# Substitutions in a nanobody against a GAF domain-containing protein

The target is a GAF domain-containing protein from Actinomycetota.

Target sequence, possibly one domain of the protein: MLGLRRKRKDDVDAQVVLENLQRLEAVNATHLIGSEPRPEFDDLAEKASDALRAPMAFLSIVTADRTHLVGAAGLDGELEEVRQVACEESYCQHVVAFDDVLVVDNALADSLVADHPATADGVRAYLGVPIRKNGHTIGSFCVVDRKPRRWTDRNLATLEALAAQVTEAIG

Starting nanobody, numbered sequentially along the chain: QVQLVESGGGLVQAEGSLRLSCLVSGDLFSKSGAGWYRQAPGKQREFVARITSLGITYYADSVRGRFTISKDNSKKTLYLQMGSLQPEDTAVYYCRLGLFTDYWGQGTQVTVSS

Modelled complex:
């Protein structure tokens, strides 16, 4: 289980990072918030879901208060219709705040997320990598499971390779 | 084991009101979001409303302004107040605990007559 990295900074104020004006300018520069959906991001999410054999995958772009599901696989119900949630309802805020991979094998046993609203809503495993633009972390490319997983170095490498394609597509 | 029991469905005339309740067993209710879905004959189940553990609400466009979702953690009960009901609202209504779970109720029939 070596090689998976998790950055933990107990003194990181996530809201300060999320509200950082230069980061938000990088988010705006993507032109992904409020624009027409681009099916290539759903396709990349589907590839991640298939490759990591996880039921859900997302490209999340994170503003100061909302997480926008710009690409998605495995959605049903309101998420397919609405395609956004409050930042407090998604682990993706942590990927942005830490500017690092977030590895959650078992959410109920992970002190960062055991009491998190997404855990209460049924998330049990998460693997997410930062998506960056102009030197700032603007979101997360992630896979999600309703059951605990043991994420491997190969899983992470696969997700990072697909995330590079996401970054290329964002421009 | 989580169990969800809906009640409050029935027959109502157009422009009428109903209040649905969903009683949820177990300790997860106060920590979880919860929502209502509906399924009319021959249609796919569709989202109606959701309230998160933080109290944020989401509504389908077809019900916004007419329906209100709420939860009472002390009673472990999710509510859907339905007003200005129309025949198109006729469906089996299901509650769900969480967003990514398989915890569904058995459903309660709402029938709106013209």
């Amino acid at each position: 289980m070596l090689g998976l990295r998790r950055k933990r900074k107990d003194d990181v104020d996530a809201q300060v990072v999320l509200e950082n004006l230069q980061r938000l300018e990088a988010v705006n520069a993507t032109h992904l918030i409020g624009s027409e959906p681009r099916p290539e991001f759903d396709d990349l999410a589907e590839k991640a879901s298939d490759a990591l054999r996880a039921p859900m995958a997302f490209l999340s772009i994170v503003t100061a208060d909302r997480t926008h599901l710009v690409g998605a696989a495995g959605l049903d119900g309101e998420l397919e219709e609405v395609r956004q949630v409050a930042c407090e309802e998604s682990y993706c805020q942590h990927v942005v705040a830490f500017d690092d991979v977030l590895v959650v094998d078992n959410a109920l046993a992970d002190s960062l997320v055991a009491d998190h609203p997404a855990t209460a809503d049924g998330v049990r495993a998460y693997l997410g990598v930062p998506i960056r633009k102009n030197g700032h972390t603007i979101g997360s490319f992630c896979v999600v499971d309703r059951k605990p997983r043991r994420w491997t170095d190969r899983n992470l490498a696969t997700l990072e390779a697909l995330a590079a394609q996401v970054t290329e597509a964002i421009g | 084991q989580v169990q969800l029991v809906e009640s409050g469905g029935g027959l109502v005339q157009a422009e009428g009101s109903l209040r649905l309740s969903c009683l949820v067993s177990g300790d997860l209710f106060s920590k979880s979001g919860a929502g209502w879905y509906r399924q009319a004959p021959g249609k796919q189940r569709e989202f109606v409303a959701r309230i998160t553990s933080l109290g944020i609400t989401y509504y389908a466009d077809s019900v916004r302004g007419r329906f209100t979702i709420s939860k009472d953690n002390s009673k472990k009960t999710l509510y859907l107040q339905m007003g200005s009901l129309q025949p198109e609202d006729t469906a089996v209504y299901y509650c769900r605990l969480g967003l990514f779970t398989d915890y569904w109720g058995q459903g309660t029939q709402v029938t709106v007559s013209s």

All structures and outcomes here come from computation, and none has been measured in an experiment.

## Step 1: G33K/R96K/G98N

In the starting binder, the first baseline, the backbone of G33 in CDR1 hydrogen-bonds to target D121. In CDR3, R96 forms a salt bridge with target D76, and G98 grazes D121. What is the likely effect of G33K/R96K/G98N?

A loss in binding is predicted, and the substitutions are dropped. The variant cannot be placed reliably on the target, so its contacts are unknown. Side chains added at the glycines may crowd the region around D121, but no single substitution can be blamed.

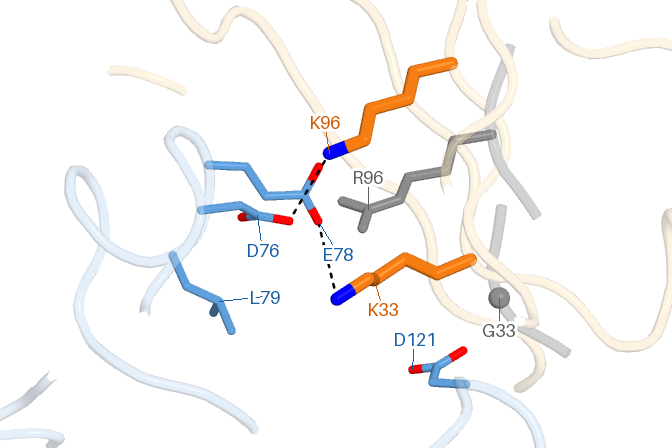
G33K and R96K are shown with target D76, E78, L79 and D121, with old side chains in gray, new ones in orange and target residues in blue. These views use one predicted model apiece and draw its polar contacts as dashes; some don't hold up in repeat predictions, and the text doesn't count them.

## Step 2: S53P

Binder S53, in CDR2, only brushes target P117. Is S53P bad news for predicted binding?

No, it is good news: predicted binding rises, and S53P joins the baseline. P53 rests against target P117, A120 and D121. Elsewhere, binder F100 gains contact with target F58, while binder Y58 loses its hydrogen bonds to target E89 and the A86 backbone. The proline ring probably supplies a compact packing surface, and it may also stiffen the loop.

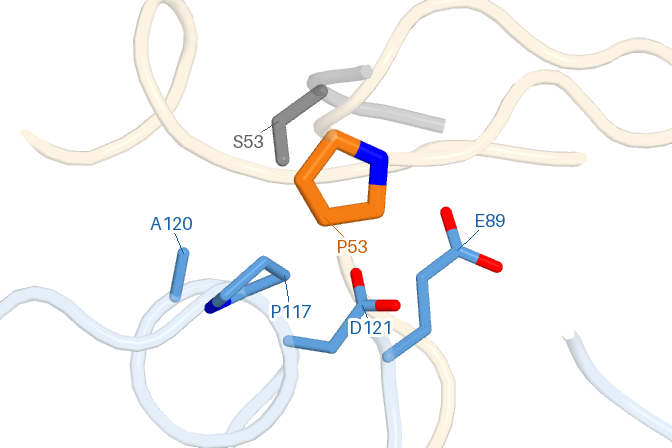
S53P is shown with target E89, P117, A120 and D121.

## Step 3: I56V

Binder I56, also in CDR2, makes marginal contact with target E89. Does I56V bring about stronger predicted binding than the baseline's?

No, computed binding roughly matches the baseline, which keeps I56. V56 has no consistent contact with the target. Valine is one carbon smaller, and that carbon seems to contribute little in this design.

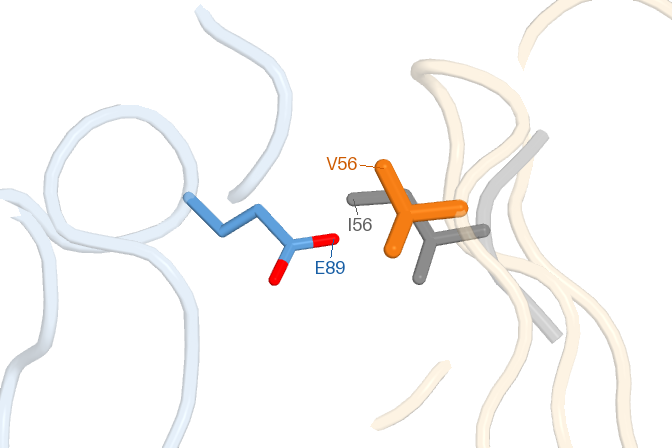
I56V is shown with target E89.

## Step 4: T52S

In the binder's CDR2, T52 hydrogen-bonds to target E89 and lies against it. Does T52S leave modelled binding better or worse than the baseline's?

Better, by prediction, so T52S is carried forward. S52 keeps the hydrogen bond without the packing. Binder Y58 regains its bonds to target E89 and the A86 backbone, settles against V85 and gives up a bond to R66. Removing threonine's methyl group may let the loop sit more comfortably while preserving the useful hydroxyl.

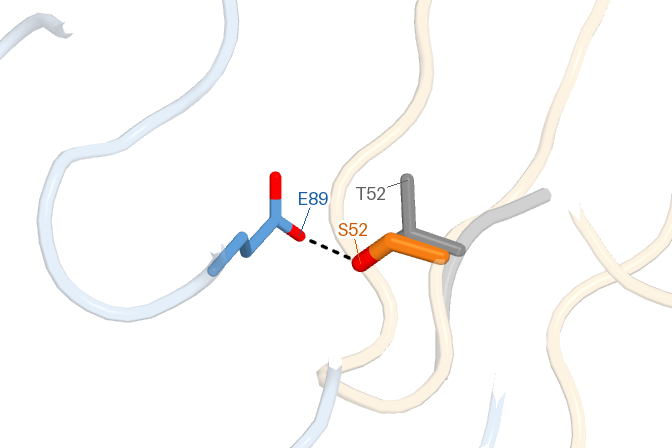
T52S is shown with target E89.

## Step 5: Y58F

Binder Y58, in CDR2, now lies against target V85 and E89 and hydrogen-bonds to E89 and the A86 backbone. Does the Y58F variant show enhanced predicted affinity over the baseline?

No, predicted affinity is diminished, and Y58 stays. The phenylalanine merely skims target R66. Binder L54 gains a backbone bond to E89, but binder P53 loses contact with target A120. In this pose, the tyrosine hydroxyl probably holds the ring against the target.

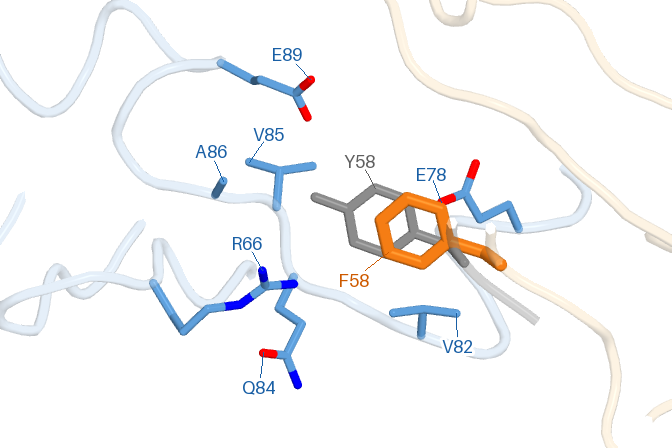
Y58F is shown with target residues including R66, V85, A86 and E89.

## Step 6: S32R/S52N/D102R

Binder S32 in CDR1 hydrogen-bonds to the backbone of target A120, and binder S52 to target E89. D102 in CDR3 sits against target R146 and forms a salt bridge with it. What is the likely effect of S32R/S52N/D102R?

A large loss in binding is predicted, and the baseline stands. No dependable pose emerges. D102R would put a positive charge beside R146, and the other new side chains may be too large for the serine sites, but these effects cannot be separated.

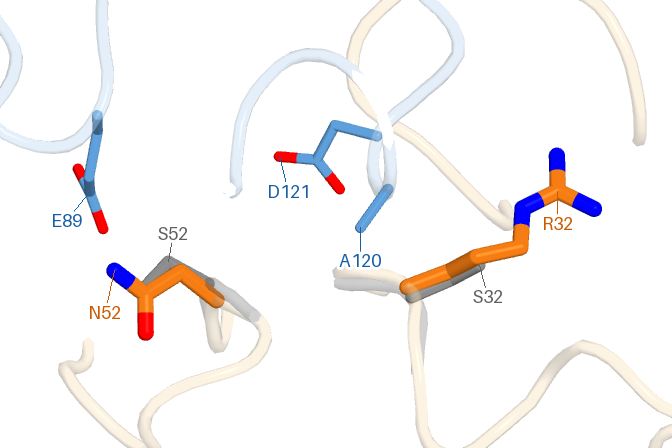
S32R and S52N are shown with target E89, A120 and D121, with the variant laid onto the earlier design's pose.

## Step 7: I56V

With T52S in place, binder I56 lightly touches target A86 and E89. Is I56V bad news for predicted binding in this setting?

Yes, predicted binding suffers, so I56 is retained. V56 only grazes E89, and binder Y58 no longer packs against target V85 and E89. Isoleucine may support the tyrosine in the position it adopts after T52S, which would explain why the same substitution is neutral in step 3.

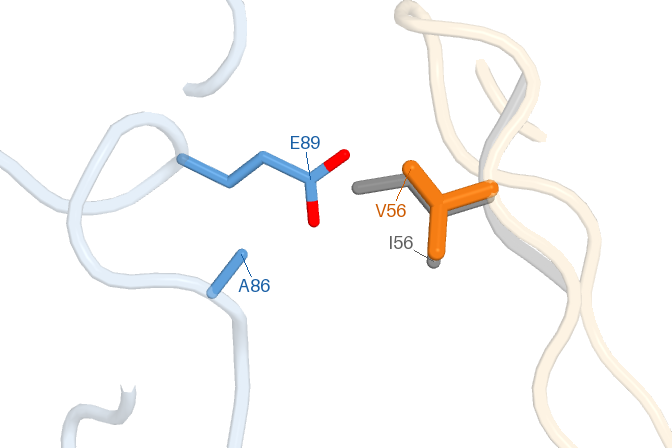
I56V is shown with target A86 and E89.

## Step 8: F100L

In the binder's CDR3, F100 nestles against target M56, F58, D121, G122 and V123, while its backbone hydrogen-bonds to target R146 and the D121 backbone. Does F100L bring about stronger predicted binding than the baseline's?

No, computed binding weakens, and the substitution is set aside. L100 keeps the backbone bonds but loses the packing with target F58 and D121. Binder D102 also stops packing against R146, while binder Y37 gains a hydrogen bond to target E78. Leucine probably fills this patch less completely than the aromatic ring does in the current pose.

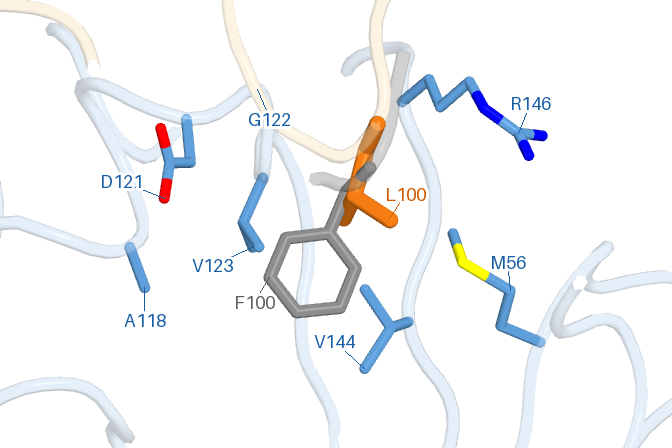
F100L is shown with target residues including M56, D121, G122, V123 and R146.

## Step 9: S32L/G33S/Y58F

Binder S32 hydrogen-bonds to the target's A120 backbone, and the backbone of binder G33 to target D121. Binder Y58 engages target V85, A86 and E89. Does S32L/G33S/Y58F leave modelled binding better or worse than the baseline's?

Modelled binding is better, and this variant becomes the baseline. The binder shifts on the target. L32 lies against target A120 and D121, S33 hydrogen-bonds to target E89, and binder F58 rests on target Q84 and V85. Binder R50 trades its salt bridge with D121 for a bond to the Q84 backbone. Binder S52 moves its hydrogen bond to target E88 and packs against E89, while binder P53 leaves A120.

Y58F alone is unfavorable in step 5, so the CDR1 substitutions appear to change what position 58 needs. With S33 bonding to E89, the tyrosine hydroxyl may be dispensable.

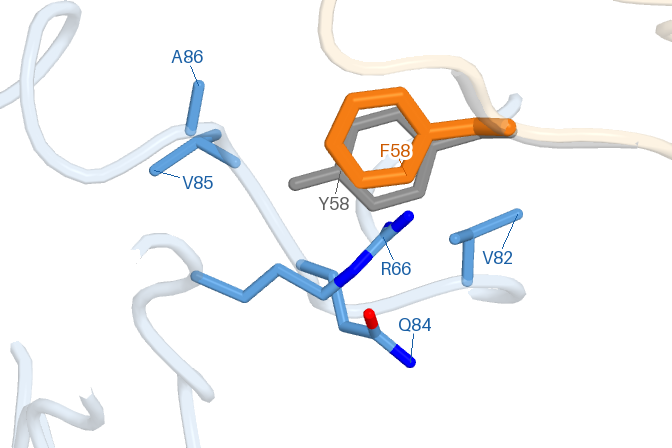
Y58F is shown with target R66, V82, Q84, V85 and A86, with the old binder laid onto the new pose.

## Step 10: K31M/L32H/L54Y

In the binder's CDR1, K31 brushes target P117 and A120, and L32 covers target A120 and D121. In CDR2, L54 lies against target E88 and bonds to it through the backbone. Does the K31M/L32H/L54Y variant show enhanced predicted affinity over the baseline?

No, predicted affinity is greatly diminished, and the substitutions are discarded. M31 reaches target D115, H32 keeps only A120, and Y54 makes the same contacts as leucine. Binder T101 loses a hydrogen bond to D121, although binder Y37 and L99 gain contacts with target E78 and E89, respectively. A looser hold on D121 may explain the loss, but no substitution is isolated.

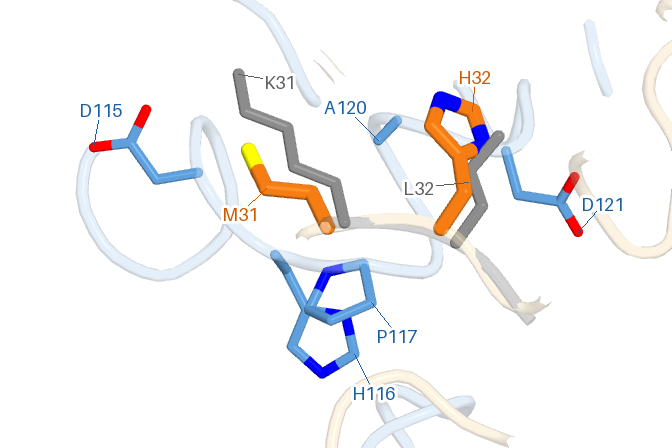
L32H and K31M are shown with target D115, H116, P117, A120 and D121.

## Step 11: T101V

Binder T101, in CDR3, sits against target D121 and hydrogen-bonds to it through backbone and side chain. What is the likely effect of T101V?

No real change in binding is predicted, and the baseline keeps T101. The similarly shaped valine retains the packing and the backbone bond. The lost hydroxyl bond apparently adds little, perhaps because water is an equally good partner for D121.

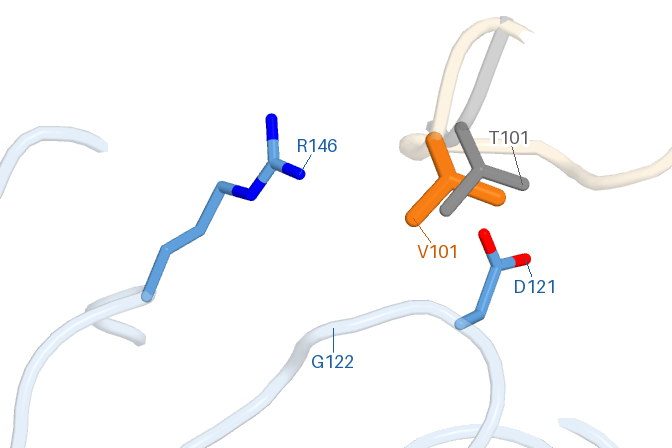
T101V is shown with target D121, G122 and R146.

## Step 12: S52H/L54R/I56Y

Binder S52 hydrogen-bonds to target E88 and lies against E89, and binder L54 also holds E88. Binder I56 now rests on target D65, R66 and A86. Is S52H/L54R/I56Y bad news for predicted binding?

Yes, predicted binding suffers badly, and the baseline is unchanged. The variant has no trustworthy placement from which to read contacts. Every substitution adds bulk to CDR2, so crowding is plausible, even though arginine's charge would seem to suit the nearby glutamates.

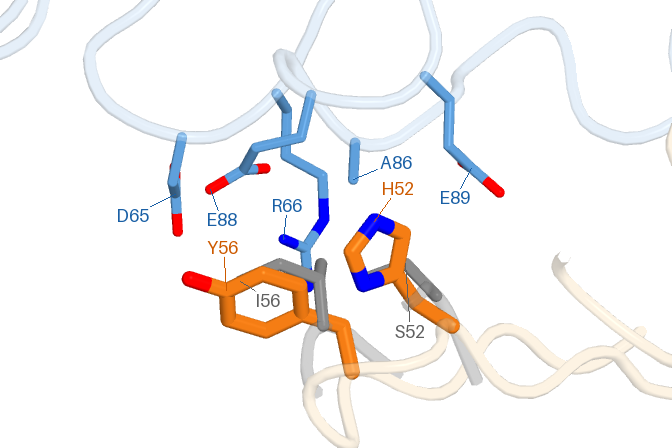
S52H and I56Y are shown with target D65, R66, A86, E88 and E89.

## Step 13: R50Y

Binder R50, in CDR2, forms salt bridges with target E78 and E89 and hydrogen-bonds to the Q84 backbone. Does R50Y bring about stronger predicted binding than the baseline's?

No, computed binding weakens sharply, so R50 stays. Y50 hydrogen-bonds to E89 and the Q84 backbone, but the salt bridges are gone. Binder F58 gains contact with target R66, while binder I56 loses target D65. The arginine's positive charge probably matters most here, since a neutral hydroxyl cannot balance the neighboring glutamates.

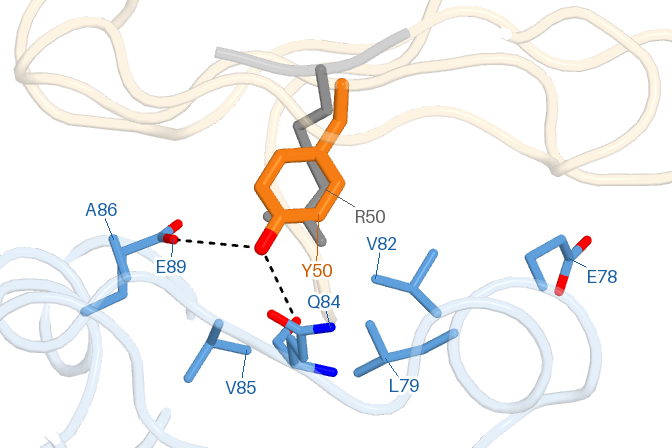
R50Y is shown with target residues including E78, Q84 and E89.

## Step 14: L54G/F100L/T101V

Binder L54 contacts target E88 through side chain and backbone. Binder F100 now lies against target M56, L79 and D121 and makes a backbone bond to D121, which binder T101 also holds. Does L54G/F100L/T101V leave modelled binding better or worse than the baseline's?

Better, according to the prediction, and all three are carried forward. G54 keeps the backbone bond to E88. L100 loses L79, retains the other contacts and adds a backbone bond to target R146. V101 keeps its packing and backbone bond with D121.

The contacts do not clearly explain the gain. T101V alone is neutral, F100L alone is unfavorable in the earlier pose, and L54G has no separate test. The shifted pose may simply tolerate smaller side chains where the backbone does the bonding.

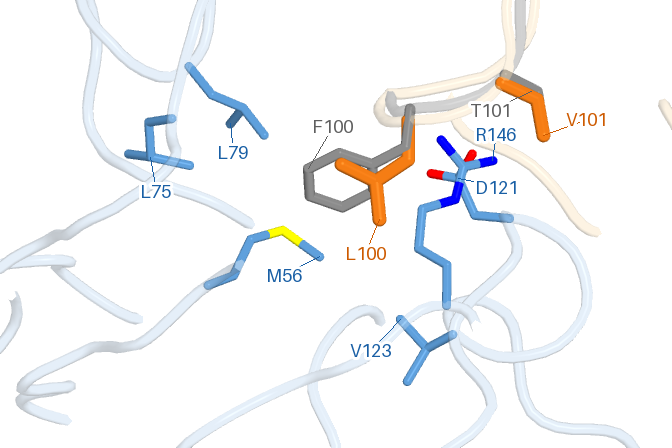
F100L and T101V are shown with target residues including M56, L79, D121 and R146.

## Step 15: G98N

Binder G98, in CDR3, makes only glancing contact with target D121. Does the G98N variant show enhanced predicted affinity over the baseline?

No, predicted affinity is much diminished, and G98 stays. As in step 1, which also includes G98N, the binder finds no reliable pose. Glycine may allow a backbone shape or a close approach that asparagine cannot, so a residue with little direct contact can still matter greatly.

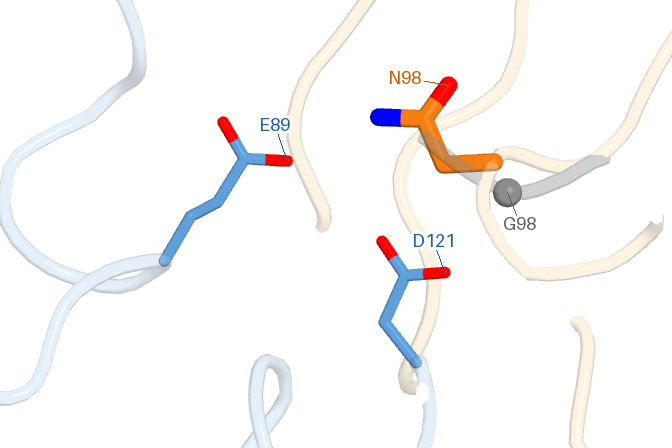
G98N is shown with target E89 and D121, with the variant laid onto the earlier design's pose.

## The resulting design and what the target favors

The best design overall is the step 14 variant, carrying S32L/G33S/T52S/S53P/L54G/Y58F/F100L/T101V. It is predicted to bind far better than the starting nanobody, and its interface is modelled with confidence.

Final sequence: QVQLVESGGGLVQAEGSLRLSCLVSGDLFSKLSAGWYRQAPGKQREFVARISPGGITFYADSVRGRFTISKDNSKKTLYLQMGSLQPEDTAVYYCRLGLLVDYWGQGTQVTVSS

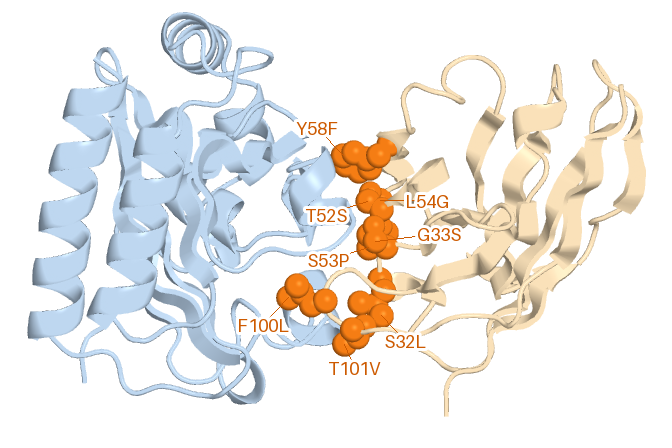
The whole final complex is shown with the target in pale blue, the binder in pale orange and the side chains that differ from the start as orange spheres.

The predictions favor a binder that meets the target's acidic E78, E88 and E89 with a well-placed positive charge and small hydrogen-bonding groups: arginine at binder position 50, serines at 33 and 52, and the backbone at 54. Nonpolar side chains surround this polar center. Binder L32 covers target A120 and D121, and binder P53 meets target E88, E89 and P117. Binder I56 rests on target D65, R66 and A86, and binder F58 on target Q84 and V85. Framework Y37 and F47 lie against target E78.

In CDR3, the predictions favor backbone hydrogen bonds from positions 99 to 101 to target D121, a hydrophobic side chain at 100 against target M56, and glycine at 98. Either threonine or valine serves at 101.

The single substitutions most strongly disfavored are R50Y and G98N. Combinations that enlarge binder positions 52 or 54 also fare poorly, including one that reverses the charge at 102 near target R146. Preferences at binder positions 56, 58 and 100 appear to depend on their neighbors and on the pose, so a substitution there deserves a fresh look whenever the baseline changes.